Designing a minibinder against a PemK/MazF family toxin

The surface this binder covers joins a largely hydrophobic patch, formed by strands and the C-terminal helix, to a rim of polar and charged loops. It belongs to a type II toxin-antitoxin system PemK/MazF family toxin from Actinomycetota. Every structure and every effect on binding described here comes from computation, not measurement.

The target: MNRGDVYSIILPQNAGHEISGKRFAVILQSDAFLPRSVVIIAPTSQSARPIVLRPQIEIGGDITRVVLDQVRAVSIDRLKDHIGTIEVHEQWAIDDAIRALFGLN

The starting binder, 75 residues long: MLEELLNFDSKDDAEYLLMLFVFVMEEYGYENIPESYRSLIEEYKKLKKDGKLSDKKVIELAKKLAKEYKKVIKS

In silico complex, binder last:
Amino acid sequence: MNRGDVYSIILPQNAGHEISGKRFAVILQSDAFLPRSVVIIAPTSQSARPIVLRPQIEIGGDITRVVLDQVRAVSIDRLKDHIGTIEVHEQWAIDDAIRALFGLN
Amino acid sequence: MLEELLNFDSKDDAEYLLMLFVFVMEEYGYENIPESYRSLIEEYKKLKKDGKLSDKKVIELAKKLAKEYKKVIKS
């Protein structure tokens, strides 16, 4: 499991309008800085509004968006099937969006 | 932006927010994050490593972190 890998995931339903249910998720961490039972992910959505924090990626020939404003730490047990790996330019767009999201220099 | 994650009422959700910022510090470099995040996350990591991290302390640190995040993004 590496940064940029795409997995199928089952996300818990929250009280808000957050993405839930069966989704795809992009792995955002490059190593085990956190407890090994937890991973940092962002869900994808084909219907997500195109904003700066939702970079476009391609999964299995389908265009979707990484919903970085819903980045989460989740139990690794919620990750199911490995679907693929994003490309380097897609990772760079995600990095830029994360820097903006967290107020980094 | 992280609005849903900033409104937590359990120790587990609070700790997930702290872990998210640990990820940011380690993946994007300690020198690139605001000092206000760094000091809180360093305290969290030290207490956890030392086995001194209570549920109350997790919630306290996460609330402080959420407050600092809102200041950073607002500016």

Each variant is compared with the parent sequence, the best design up to that point. Changed residues are always the binder's, and the partners they touch are the target's.

1. In the binder's second helix, Y16 rests on target V38 and A73, and L20 on I40, V71 and F102. In the third, Y37 hydrogen-bonds to the backbone of F102. What does Y16W+L20F+Y37W do? It is predicted to destabilize the complex severely, and no reliable binding mode emerges. Three larger side chains may crowd the interface, and tryptophan lacks tyrosine's hydroxyl.

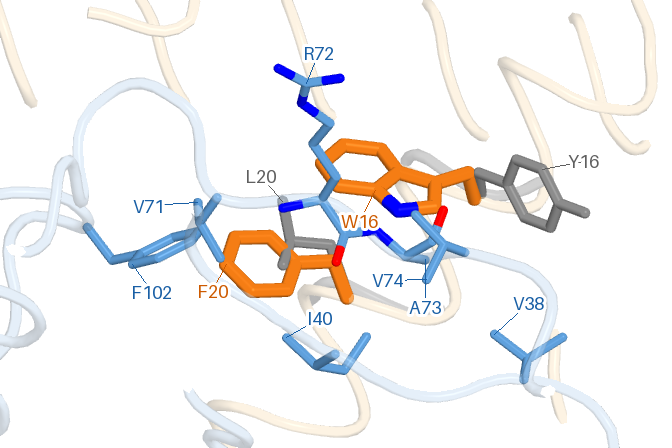
L20F and Y16W, overlaid on the parent's pose near target V38, I40, V71, A73 and F102, with old side chains gray, new ones orange and target residues blue. The close-ups each come from a single predicted structure, whose polar contacts are dashed; only those that persist from model to model count as bonds in the text.

2. Binder E27 forms a salt bridge with target R3 and hydrogen bonds with S30. Y28 hydrogen-bonds to D95 and lies against I98, R99 and L104, while I73 only grazes the target. How does E27F+Y28L+I73V fare? Strong destabilization is predicted, with no dependable pose. Neither phenylalanine nor leucine can make the old polar bonds, a plausible cause.

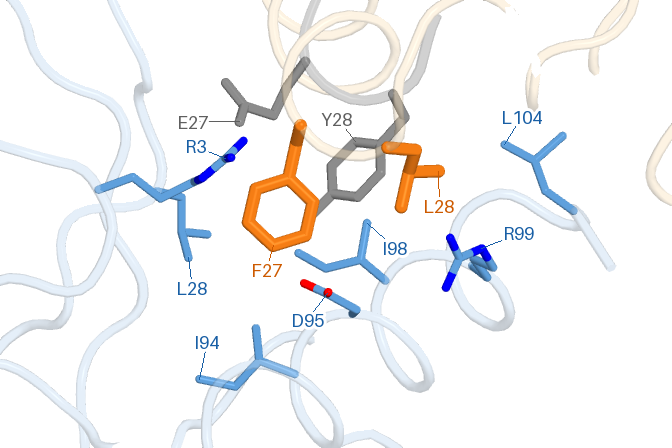
E27F and Y28L beside target R3, D95, I98, R99 and L104.

3. Binder Y69, in the fourth helix, touches target F102 and hydrogen-bonds to the backbone of L101, while Y28 bonds to D95. What follows from Y28F+Y69H? The pair is predicted to destabilize the complex greatly, leaving its geometry uncertain. Two hydroxyls disappear together, so neither change can be singled out.

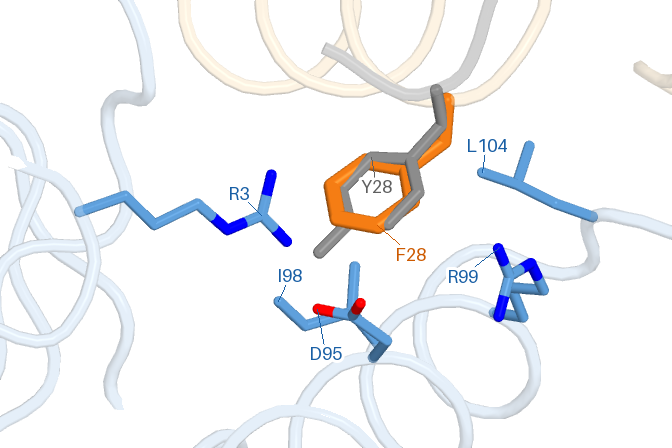
Y28F among target D95, I98, R99 and L104.

4. Binder L2, in the first helix, lies on target L101 and F102. What if the change at Y28, the partner of D95, comes as L2F+Y28F? Predicted stability is essentially unchanged, and the parent sequence stays. F28 keeps its packing but loses the hydrogen bond. F2 adds contacts with V71 and D69, including a backbone hydrogen bond to the latter. A gain may offset a loss, or both may be small.

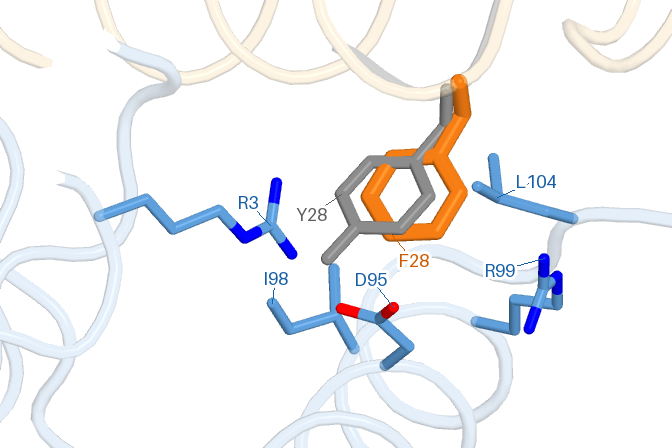
Y28F with target R3, D95, I98, R99 and L104.

5. Binder loop residue N32 shares a backbone hydrogen bond with target N105, and E27 engages R3 and S30. What is the effect of E27Y+N32E? This variant is predicted to destabilize the complex, and it has no trustworthy pose. Tyrosine cannot replace the charge facing R3, which may be the reason.

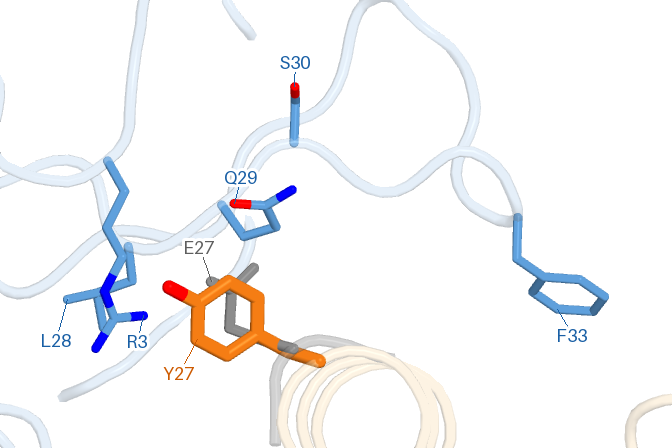
E27Y near target R3, Q29, S30 and F33.

6. Binder L2 touches target L101 and F102, Y16 touches V38 and A73, and N32 bonds to N105. How does L2F+Y16E+N32E compare? It is predicted to stabilize the complex greatly and becomes the parent sequence. F2 again reaches V71 and bonds to the D69 backbone. E16 forms a salt bridge with R72 and a hydrogen bond to the A73 backbone, while E32 pairs with R99 and still holds N105. Matching two target arginines with acids probably helps, though no change is tested alone.

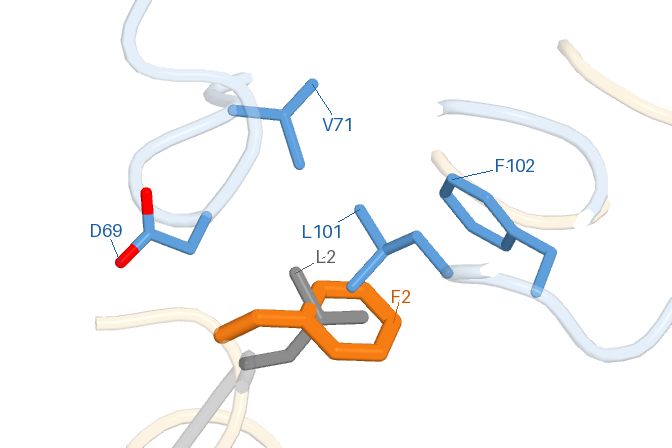
L2F against target D69, V71, L101 and F102.

7. Binder S10, in a loop, and E35, in the third helix, make no lasting contact with the target. Does S10P+E35L matter? Marked destabilization of the complex is predicted, with no convincing pose. The contacts do not explain it, though a rigid proline or a lost charge might disturb the binder's own fold.

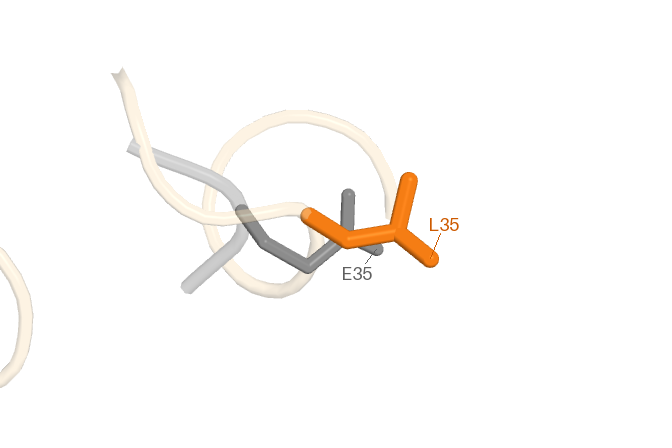
E35L overlaid on the parent's pose, with no target residue close enough to draw.

8. Binder E32 holds target R99 and N105, and Y69 contacts L101 and F102. What happens with E32W+Y69W? The prediction is a heavily destabilized complex. W69 keeps the bond to L101, but W32 merely brushes L104, and binder Y37 loses its bond to F102. The missing polar links probably outweigh any benefit from larger rings.

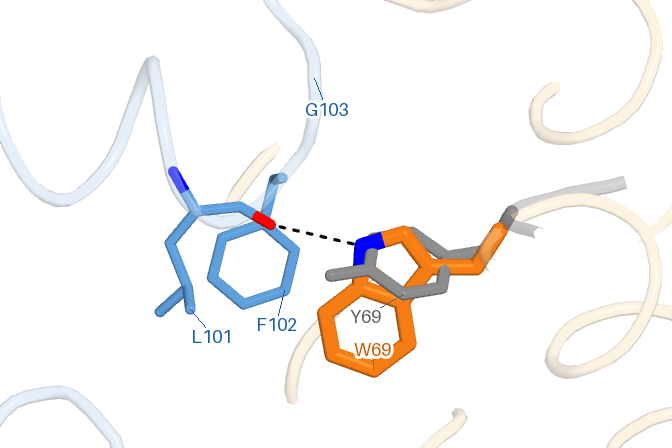
Y69W beside target L101, F102 and G103.

9. Binder E16 and E27 pair with target R72 and R3, and F21 leans on F102. What comes of E16R+F21W+E27R? It is predicted to destabilize the complex sharply, and no clear binding mode remains. Two charge reversals would set arginine against arginine, so repulsion is a likely contributor.

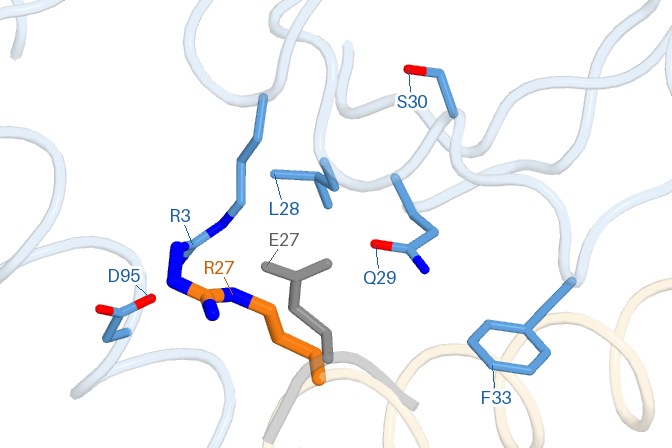
E27R near target R3, Q29, S30 and D95.

10. Binder M1 touches target D69, F2 spans V71, L101 and F102, and V72 rests on G103. Where does M1E+F2I+V72T lead? The complex is predicted to be far less stable. E1 brings a negative charge close to D69, I2 falls short of V71, and T72 leaves G103. Binder Y37 also loses its backbone partner. Repulsion and thinner packing may both contribute.

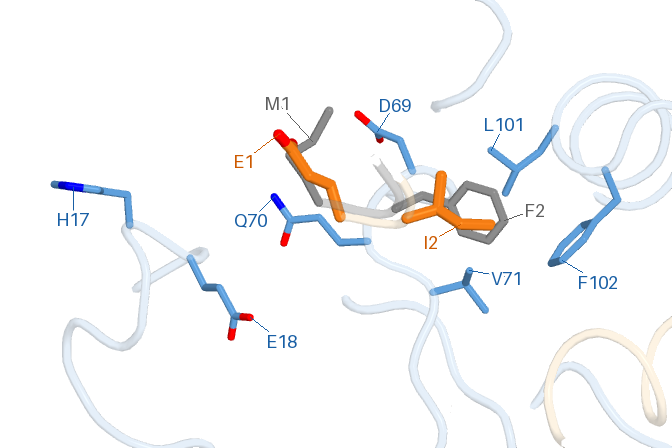
F2I and M1E near target E18, D69, V71, L101 and F102.

11. Binder Y28 sits against target D95, I98, R99 and L104, loop residue P34 touches L104, and Y37 bonds to F102. How does Y28E+P34K+Y37F perform? Substantial destabilization is predicted, and the binder shifts position. E28 and K34 make no stable contacts, and F37 only skims F102. Charged groups probably suit this partly hydrophobic site poorly, especially an acid near D95.

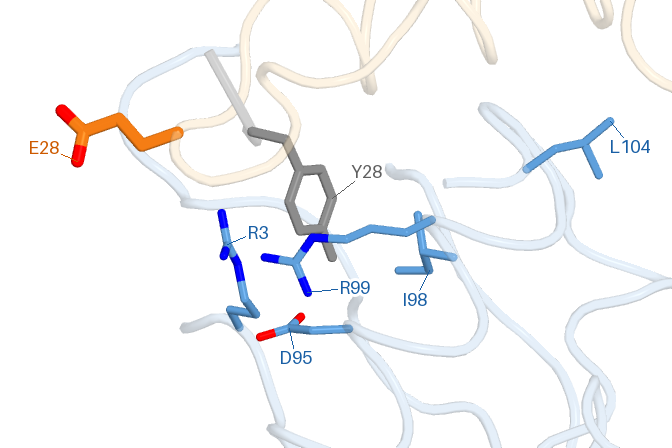
Y28E with target D95, I98, R99 and L104.

12. Binder F21 meets target F102 through packing, and Y37 meets it through a backbone hydrogen bond. What does F21M+Y37F do? It is predicted to destabilize the complex considerably. M21 still touches F102, but F37 loses contact, and binder L20 slips off F102 too. This suggests a role for the tyrosine hydroxyl, although losing the ring at position 21 could also matter.

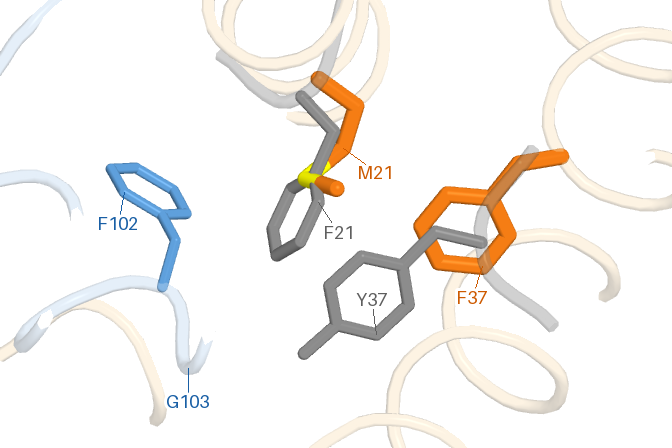
F21M and Y37F by target F102 and G103.

13. Binder F21 lies on target F102, and Y28 reaches from D95 to L104. What is the result of F21I+Y28H? A large destabilization is predicted, and the pose cannot be trusted. Both replacements are smaller and may cover the target's C-terminal helix less well.

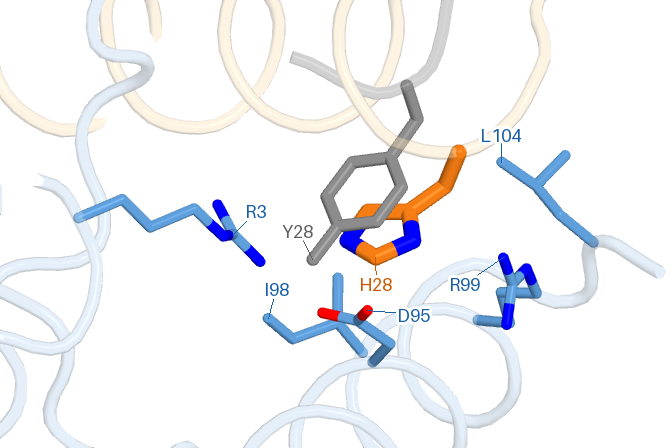
Y28H near target D95, I98, R99 and L104.

14. Binder E16 bonds to target R72 and A73, while I33 and P34 touch L104. How does E16F+I33Y+P34M turn out? These changes are predicted to destabilize the complex strongly. Y33 and M34 both contact L104, and Y33 gains a hydrogen bond to the N105 backbone. F16 still lies on R72 and A73 but makes neither polar bond, a loss the new contacts apparently cannot repay.

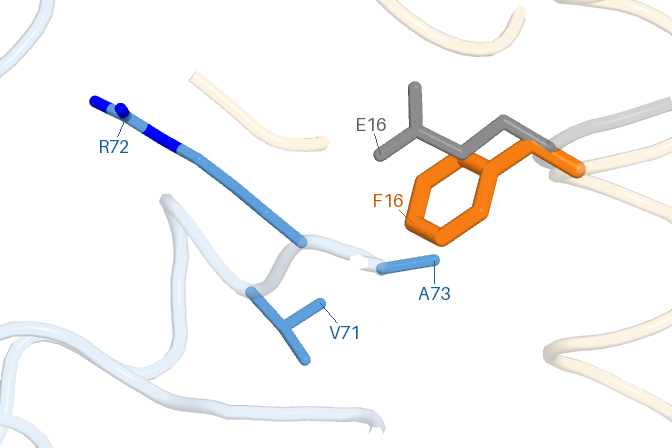
E16F beside target V71, R72 and A73.

15. Binder L20 nestles among target I40, V71, R72 and F102, E27 bonds to R3 and S30, and E31 lightly brushes N105. What about L20E+E27D+E31T? Severe destabilization is predicted, without a credible pose. Burying an acid in a mostly hydrophobic pocket is usually costly, and aspartate may be too short to serve at position 27.

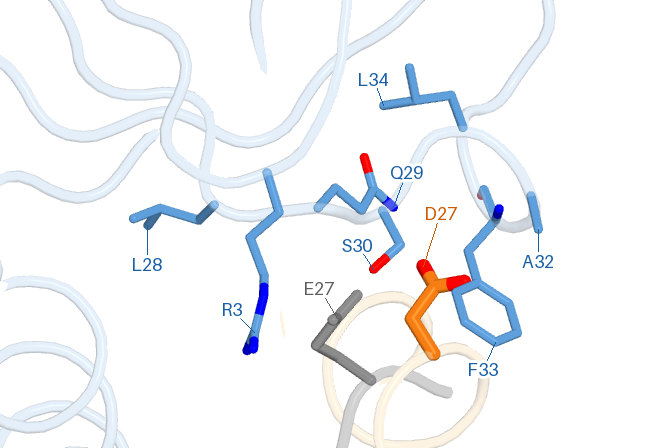
E27D overlaid on the parent's pose near target R3, Q29 and S30.

16. Binder M1 touches target D69, and Y69 contacts F102 and the L101 backbone. What does M1S+Y69H bring? It is predicted to stabilize the complex and becomes the parent sequence. The S1 backbone hydrogen-bonds to E18, while H69 preserves both of tyrosine's contacts. The new bond may explain the gain, but the two effects are not separated. Since Y69H also appears in variant 3, its outcome evidently depends on the surrounding sequence.

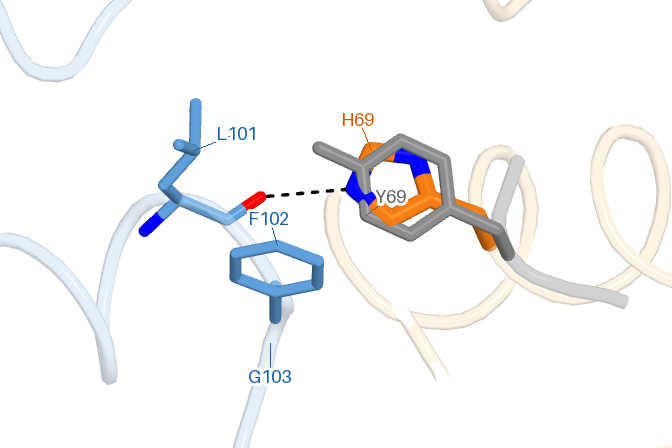
Y69H beside target L101, F102 and G103.

The best design overall is variant 16, which carries M1S+L2F+Y16E+N32E+Y69H and is predicted to form a much more stable complex than the starting binder, with a confidently modelled interface.

Its sequence: SFEELLNFDSKDDAEELLMLFVFVMEEYGYEEIPESYRSLIEEYKKLKKDGKLSDKKVIELAKKLAKEHKKVIKS

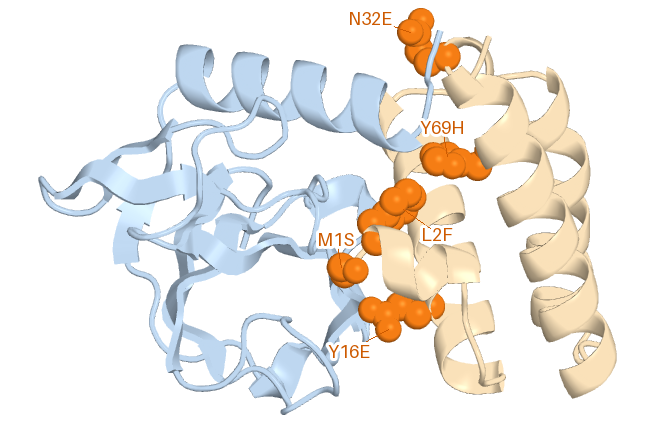
The final complex, with the target pale blue, the binder pale orange and side chains that differ from the start as orange spheres.

The predictions favor a hydrophobic center with well-matched polar partners around it. Binder F2, L20, F21 and V24 surround target F102, F23 covers L28 and I40, and I33 and P34 rest on L104. At the rim, glutamates at binder positions 16, 27 and 32 meet target R72, R3 and R99, and E26 pairs with R36. Tyrosine at 28 offers both packing and a bond to D95. Tyrosine at 37 and histidine at 69 donate hydrogen bonds to the backbone of target F102 and L101, and a small serine suits position 1.

Because every variant combines changes, these preferences are inferences. The predictions argue against replacing the arginine-facing glutamates with aromatic or basic residues, putting charge into the hydrophobic center or an acid beside target D69 or D95, shrinking binder F21, and removing the hydroxyl of Y37. Even positions away from the target call for care.